The target is a MarR family transcriptional regulator from Erythrobacteraceae.

Target sequence: MSEPFGLPTGSLTVMALVEANPGSSQAALATQAGITGPSLVGILDELEKRGLVRRERSPTDRRRNMLVLTDEGKAMSERLFTAVDAIETPIREALGKEDYAQLIAALERAIAACVEGEDGR

Starting nanobody (VHH) binder, numbered sequentially along the chain: QVQLQESGGGLVQAGGSLRLSCAASRSDSYIAIMNWYRQPPGMQRELVATIFIDGRAVYADSVKGRFTISRDRARNTVYLQMNSLKPEDTGVYYCNAIAWSRGEGRFKPYWGQGTQVTVSS

Computed backbone of the complex, before any changes:
């Protein structure tokens, strides 16, 4: 589900940050996304090429560009996270809050055990 | 709608340690990113540490090697372990989340109220 559009790694995080913090600079966004400036430029170029993000000149500081999601970018985000909810909701409802939390904790322990077992044979 | 509650702040001598906690109450929201920010006296709020949904962590240069961010997904809580504290680490520490708002159909930032950390020399 998270890769149905062939987007670069980190694209969903970048879109979430842009949507939540409109007007962020590219430098601030790179820091928040935990990637290099060049990597962010590559992601933004691809997102812009696909019509999901655009750059606008700041109305309060004409030397700054604002990053915003396009209408298409917002629609894609909504479709994706609505789909994520549709998958998780039946599981959570069937188990209830406490049992769901215990399931997640148990899975995290199991995954850790599997990863550690690959190291030292 | 996500509600964030910080705890664990206080007064500590230089070289000491503190552990901050941030509990997120609305577990049915997709949280893409959890951050710790701080605001030193008389200065702007600055990013300290970030933890992503996949568990990757990123730190400001000024705290790298001394602070550790971690997440307990079962309890929907993020921690900031702060070691080797310095007077310059003094400030109000804020928990921040970038999360999906189902009602608004978009990612939004959510902020806690802040917890004071004071490091005496």
């Amino acid at each position: 589900m998270s890769e149905p559009f062939g987007l670069p790694t980190g694209s969903l995080t970048v879109m979430a940050l842009v949507e939540a913090n409109p007007g962020s600079s590219q430098a601030a966004l790179a820091t928040q996304a935990g990637i290099t400036g060049p990597s962010l430029v590559g992601i933004l170029d691809e997102l812009e090429k696909r019509g999901l993000v655009r750059r606008e000149r700041s109305p309060t500081d004409r030397r700054r560009n604002m990053l915003v999601l396009t209408d298409e970018g917002k629609a894609m985000s909504e479709r994706l996270f609505t789909a994520v909810d549709a998958i998780e909701t039946p599981i959570r409802e069937a188990l209830g809050k406490e049992d769901y939390a215990q399931l997640i904790a148990a899975l995290e322990r199991a995954i850790a055990a599997c990863v550690e077992g690959e190291d030292g044979r | 709608q996500v509600q964030l509650q910080e705890s664990g702040g206080g007064l500590v001598q230089a070289g000491g340690s503190l552990r901050l906690s941030c509990a997120a109450s609305r577990s049915d929201s997709y949280i893409a990113i959890m951050n710790w920010y701080r605001q030193p006296p008389g200065m702007q709020r600055e990013l300290v540490a970030t933890i992503f949904i996949d568990g990757r962590a990123v730190y400001a240069d000024s705290v790298k090697g001394r602070f550790t961010i971690s997440r307990d997904r079962a309890r929907n809580t993020v921690y900031l372990q702060m070691n080797s504290l310095k007077p310059e680490d003094t400030g109000v520490y804020y928990c921040n989340a970038i999360a999906w708002s189902r009602g608004e159909g978009r990612f939004k930032p959510y902020w806690g109220q802040g917890t004071q950390v004071t490091v005496s020399s």

All structures and binding effects described here are computed predictions rather than measurements.

## Variant 1: F52L/V58S

Both changes lie in the binder's CDR2, where Phe52 rests against target Thr13 and Ala33, and Val58 against target Gly34. Predicted affinity following F52L/V58S turns out lower, so the starting design remains the incumbent. Leu52 only grazes target Gln32 and Ala33, while Ser58 hydrogen-bonds to the backbone of target Thr31. That bond probably cannot repay the lost nonpolar contact.

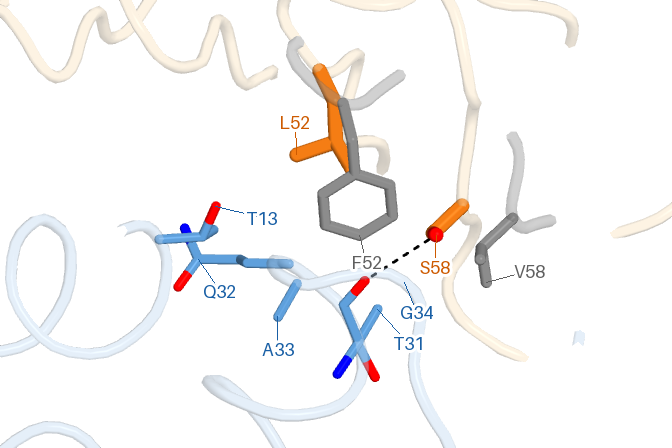
F52L/V58S near target Thr13 and Thr31 to Gly34, with old side chains gray, new ones orange and target residues blue. Each close-up shows one of several predicted models, with close polar atoms joined by dashes; the text goes by what most predictions agree on, which may be fewer bonds.

## Variant 2: I33L/W100A

Ile33 in CDR1 touches target Leu17, and Trp100 in CDR3 lies across target helix residues Ser77, Glu78 and Phe81. Owing to I33L/W100A, the modelled complex weakens sharply, and the pair is dropped. No reliable binding pose emerges. Removing the broad indole ring is a plausible cause, although the changes are not tested separately.

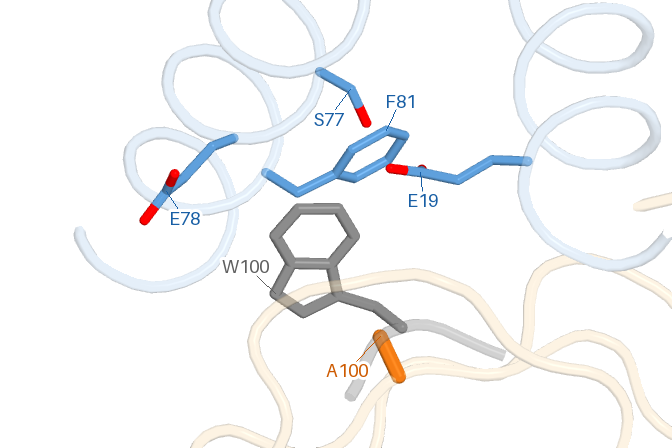
W100A laid onto the earlier pose, beside target Ser77, Glu78 and Phe81.

## Variant 3: R106I

Arg106 in CDR3 lies against target Glu19. With R106I, the predicted complex seems far more loosely bound, and arginine stays. The binder can no longer be placed with confidence. A branched hydrocarbon is probably a poor neighbour for an acidic residue that suits a long, positive side chain.

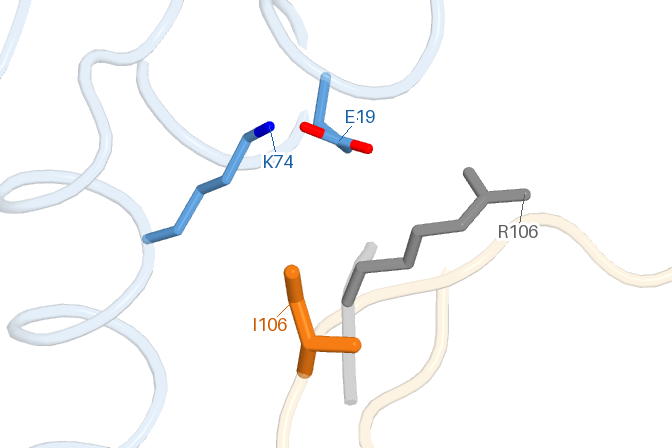
R106I with target Glu19 and Lys74.

## Variant 4: G105R

Gly105 in CDR3 has no lasting contact with the target. Once G105R is introduced, the binder is predicted to bind more tightly, and this variant becomes the incumbent. Arg105 lies against target Glu78 and forms a salt bridge with it. The gain likely comes from reaching a helix surface that glycine leaves uncovered.

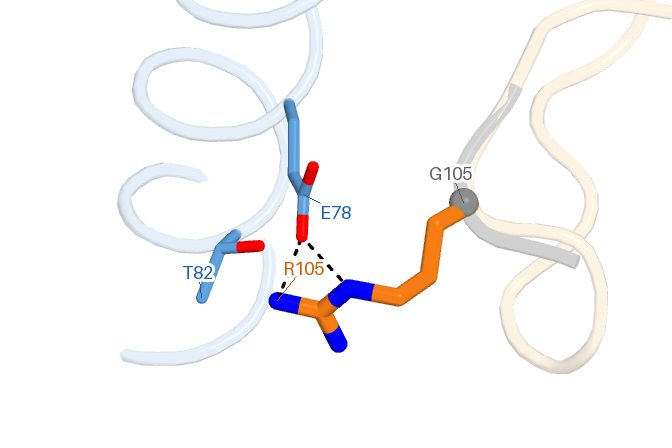
G105R with target Glu78 and Thr82.

## Variant 5: I33L/W100R

In the incumbent, Ile33 contacts target Thr13 and Leu17, while Trp100 covers target Ser77, Glu78 and Phe81. What I33L/W100R produces is much weaker predicted binding, and the pair is discarded. No dependable pose is found. Arginine could in principle pair with target Glu78, but it may be a poor substitute for a flat aromatic surface.

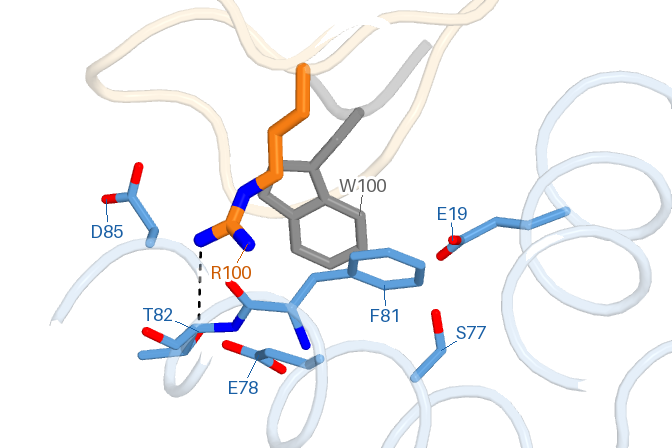
W100R among target Ser77, Glu78, Phe81 and Asp85.

## Variant 6: I33L/R105Y

The same change at binder Ile33, beside target Thr13 and Leu17, now accompanies replacement of Arg105, the salt-bridge partner of target Glu78. Relative to the incumbent, predicted binding with I33L/R105Y persists about unchanged, and the incumbent stands. Leu33 still touches target Leu17, and Tyr105 leans on target Glu78. This suggests that contact matters more than charge at position 105, and that the losses in variants 2 and 5 stem mainly from replacing Trp100.

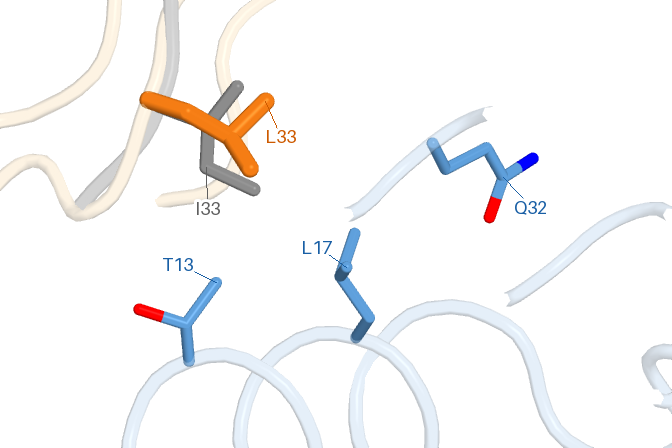
I33L with target Thr13, Leu17 and Gln32.

## Variant 7: R56I/W100F

Arg56 in CDR2 hydrogen-bonds to the backbone of target Gly34, and binder Trp100 spans target Ser77, Glu78 and Phe81. Computed affinity following R56I/W100F turns out far lower, and neither change is kept. The pose is uncertain. Isoleucine's side chain cannot donate a hydrogen bond and phenylalanine offers a smaller ring, so either change could be responsible.

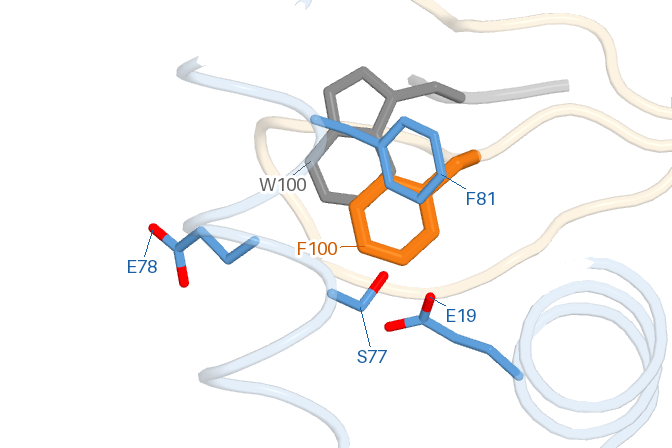
W100F superimposed on the earlier pose, near target Ser77, Glu78 and Phe81.

## Variant 8: R105F/F107I

In CDR3, Arg105 pairs with target Glu78, while Phe107 sits among target Ala16, Glu19 and Phe81 and hydrogen-bonds to Glu19 through its backbone. Owing to R105F/F107I, the complex is expected to weaken greatly, and the incumbent stays. No convincing pose remains. Since position 105 tolerates an aromatic ring in variant 6, losing the ring at 107 is the likelier cause.

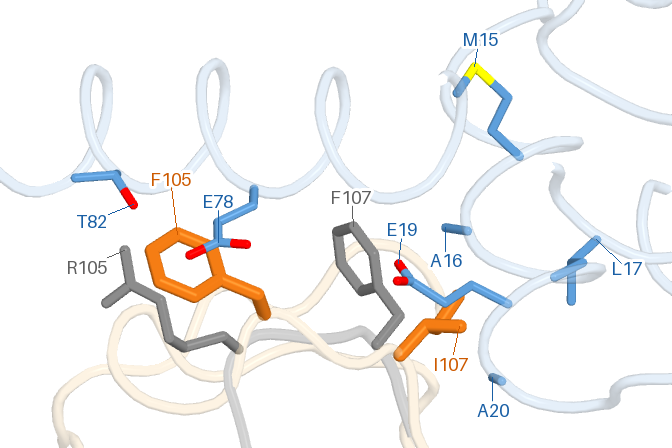
R105F/F107I laid onto the earlier pose, with target Ala16, Glu19 and Glu78.

## Variant 9: I98W/P109L

Ile98 and Pro109, near opposite ends of CDR3, both touch target Ala20. With I98W/P109L, the modelled complex seems much more loosely bound, and the pair is rejected. The binder has no well-defined placement. Tryptophan may crowd the target helix, and removing proline may loosen the loop.

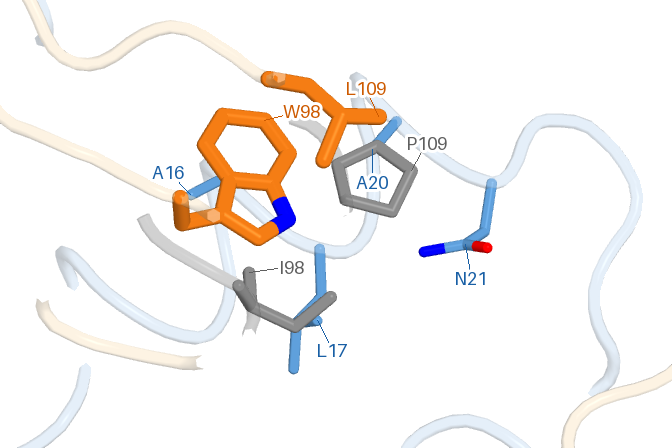
I98W/P109L with target Ala16, Leu17, Ala20 and Asn21.

## Variant 10: T50Y

Thr50 in CDR2 only brushes target Gln32. Once T50Y is made, the binder is predicted to bind far more loosely, so threonine is retained. No trustworthy pose is available to show why. There may simply be too little room for a phenol ring.

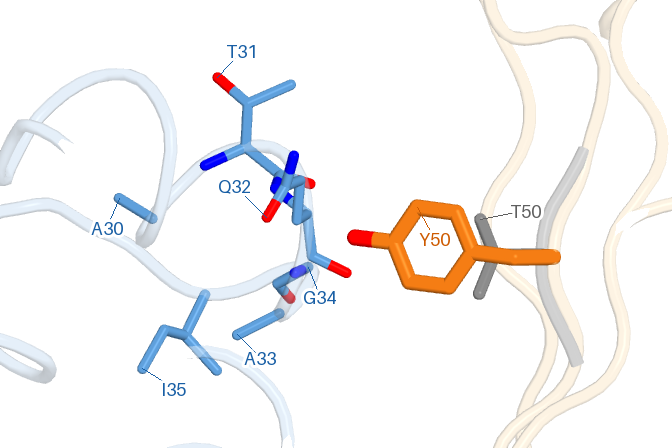
T50Y superimposed on the earlier pose, beside target Ala30 to Ile35.

## Variant 11: I98V/P109V

Binder Ile98 and Pro109, both against target Ala20, each become valine. What I98V/P109V produces is weaker computed binding, and the incumbent is unchanged. Val109 keeps the contact with target Ala20, but Val98 shifts to target Ala16, and framework Ala74 leaves target Ala101. A shorter side chain or a less constrained loop may seat the binder less well.

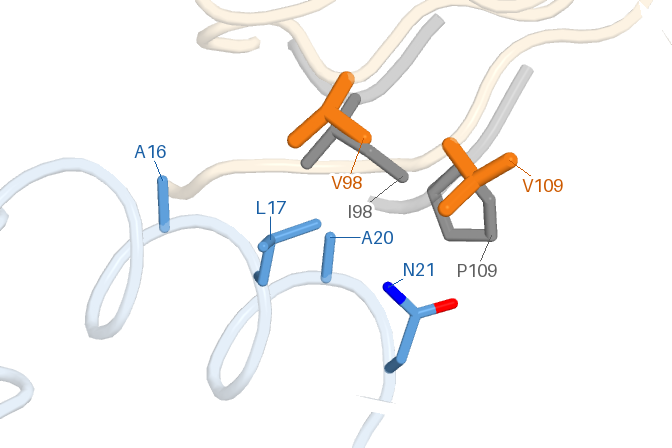
I98V/P109V near target Ala16 and Ala20.

## Variant 12: F52W/R56L

In CDR2, Phe52 contacts target Thr13, Ala33 and Gly34, and Arg56 bonds to the backbone of that glycine. Relative to the incumbent, predicted binding with F52W/R56L deteriorates, and both changes are dropped. Trp52 reaches target Gly10, Thr13, Val14, Ala33 and Ile35 and hydrogen-bonds to the Ala33 backbone, whereas Leu56 makes no stable contact. Losing the arginine's bond, or the contact between binder Ile33 and target Leu17, may outweigh the larger ring's reach.

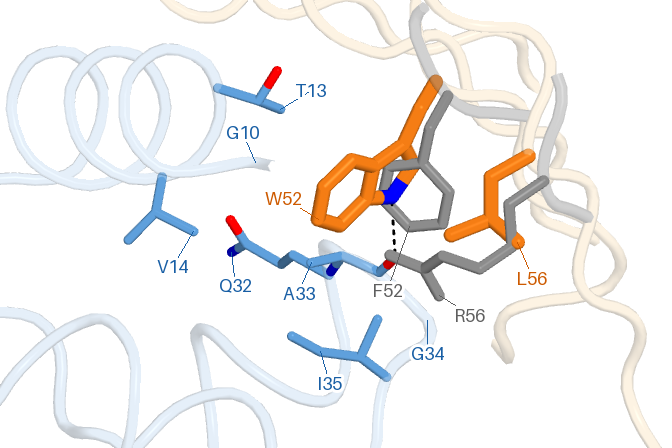
F52W/R56L with target Gly10, Thr13, Val14 and Gln32 to Ile35.

## Variant 13: Y30E

Tyr30 in CDR1 rests on target Phe81. Predicted affinity following Y30E turns out much lower, and tyrosine stays. No reliable pose is obtained. Glutamate probably sacrifices aromatic packing while bringing negative charge toward target Asp85 and Glu88.

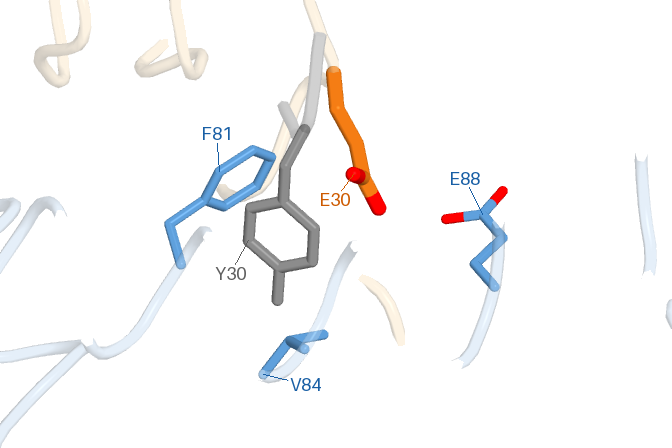
Y30E with target Phe81, Val84 and Glu88.

## Variant 14: R102Y/K108S

In CDR3, Arg102 forms a salt bridge with target Asp85, and Lys108 skims target Ala20. Owing to R102Y/K108S, the modelled complex weakens, and the pair is set aside. Tyr102 touches target Phe81 and hydrogen-bonds to Asp85, Ser108 remains marginal, and binder Phe107 loses contact with target Phe81. The missing charge pair and the altered aromatic packing are both plausible causes.

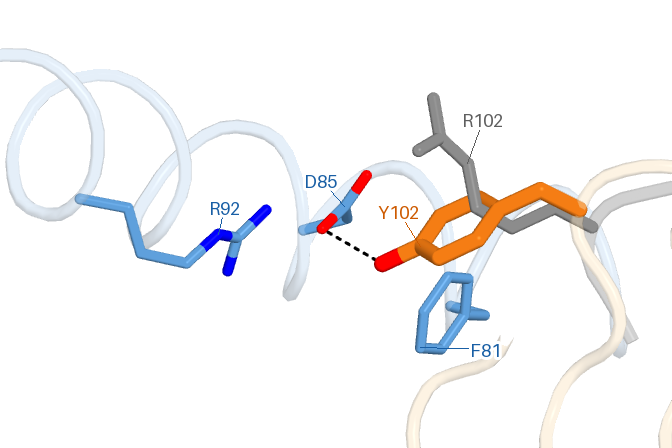
R102Y with target Phe81, Asp85 and Arg92.

## Variant 15: F107Y/K108E

These changes add a hydroxyl to binder Phe107, among target Ala16, Glu19 and Phe81, and reverse the charge of binder Lys108, at the edge of target Ala20. With F107Y/K108E, the predicted complex seems more tightly bound, and both changes join G105R in the incumbent. Tyr107 keeps the old contacts, adds target Met15 and Leu69, and hydrogen-bonds to target Ser77. Glu108 has no persistent contact, while binder Trp100 and the Arg105 backbone engage target Lys74. Fuller seating of the ring may explain the gain, but either change could bring it about.

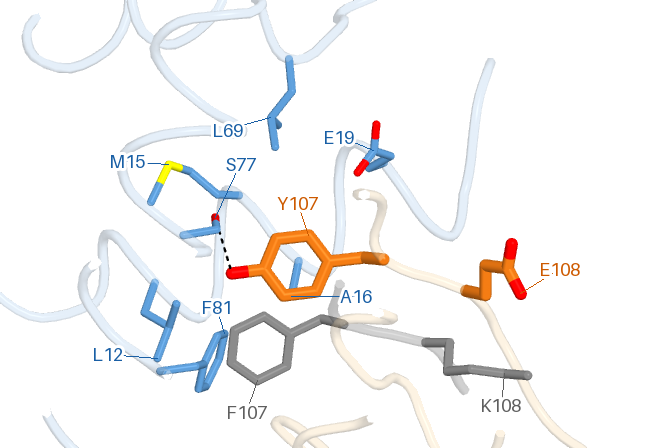
F107Y/K108E with target Met15, Glu19, Leu69, Ser77 and Phe81.

## Variant 16: Y30S/R56Y

Binder Tyr30 touches target Phe81, and Arg56 now hydrogen-bonds to the target backbone at Ala33 and Gly34. Once Y30S/R56Y is introduced, the binder is expected to bind far more loosely, and the incumbent holds. Its placement becomes uncertain. Losing the ring at position 30 would fit the Y30E result, though the arginine's bonds may matter too.

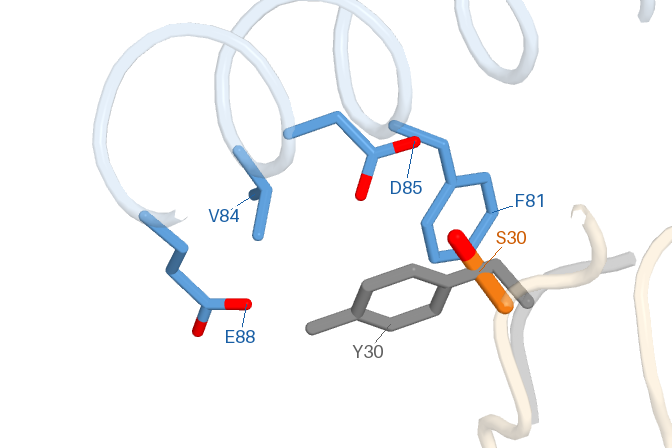
Y30S laid onto the earlier pose, near target Phe81, Val84, Asp85 and Glu88.

## Variant 17: A32L/Y107F

Ala32 in CDR1 scarcely reaches target Ala16 and Phe81, while binder Tyr107 hydrogen-bonds to target Ser77. Relative to the incumbent, predicted binding with A32L/Y107F improves, and both changes are carried forward. Leu32 nestles against target Leu12 and Phe81. Phe107 loses the bond to Ser77 but keeps the tyrosine's packing and adds target Leu12. The two residues probably form a fuller hydrophobic cluster, in which the hydroxyl appears dispensable.

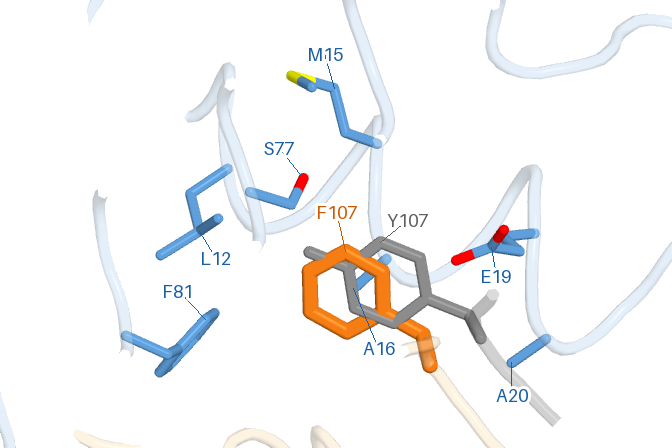
Y107F among target Leu12, Met15, Ala16, Ser77 and Phe81.

## Variant 18: L32T

Binder Leu32 contacts target Leu12 and Phe81. What L32T produces is weaker predicted binding, so leucine is kept. Thr32 touches target Leu12 and Ala16 but not Phe81, and binder Phe107 parts from target Leu12. Threonine is likely too short and polar to complete the cluster, even though binder Tyr30 gains a hydrogen bond to target Asp85.

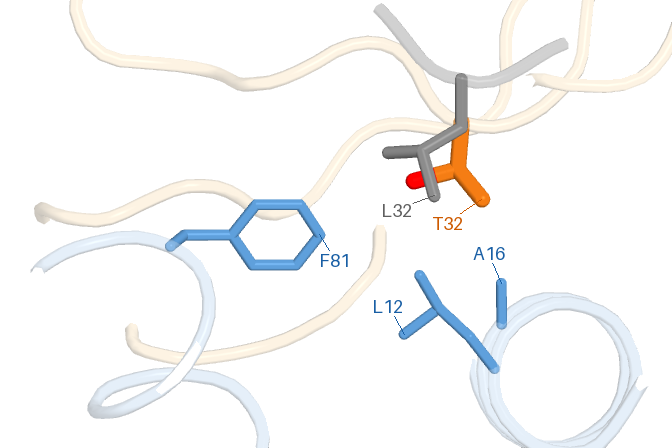
L32T with target Leu12, Ala16 and Phe81.

## Final design and target preferences

The best design is variant 17, which differs from the start by A32L/G105R/K108E and is predicted to bind far more tightly, with a confidently modelled interface.

Final sequence: QVQLQESGGGLVQAGGSLRLSCAASRSDSYILIMNWYRQPPGMQRELVATIFIDGRAVYADSVKGRFTISRDRARNTVYLQMNSLKPEDTGVYYCNAIAWSRGERRFEPYWGQGTQVTVSS

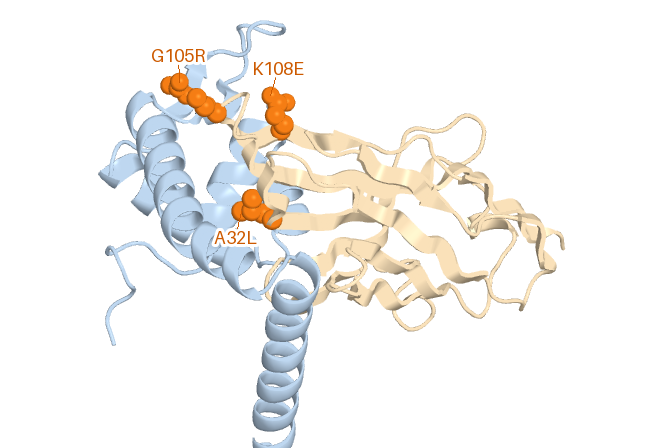
The whole final complex, with the target pale blue, the binder pale orange and the A32L/G105R/K108E side chains as orange spheres.

The predictions favor an aromatic and aliphatic core over target Leu12, Ala16 and Phe81, built from binder Tyr30, Leu32, Trp100 and phenylalanine or tyrosine at 107. Beside it, they favor keeping binder Phe52 against target Thr13 and Ala33, and Ile98 and Pro109 against target Ala20. Position 33 appears to accept isoleucine or leucine.

Around this core, they favor binder arginines at 106 for target Glu19 and, on evidence from paired changes, at 102 for target Asp85 and at 56 for the target backbone at Ala33 and Gly34. Position 105 seems to need a side chain long enough to reach target Glu78, while the separate contribution of binder Glu108 is unresolved.

The predictions argue against removing the core's aromatic rings, a short polar residue at 32, a bulky ring at 50 and possibly 98, and hydrophobic replacements for Arg106 and probably Arg56.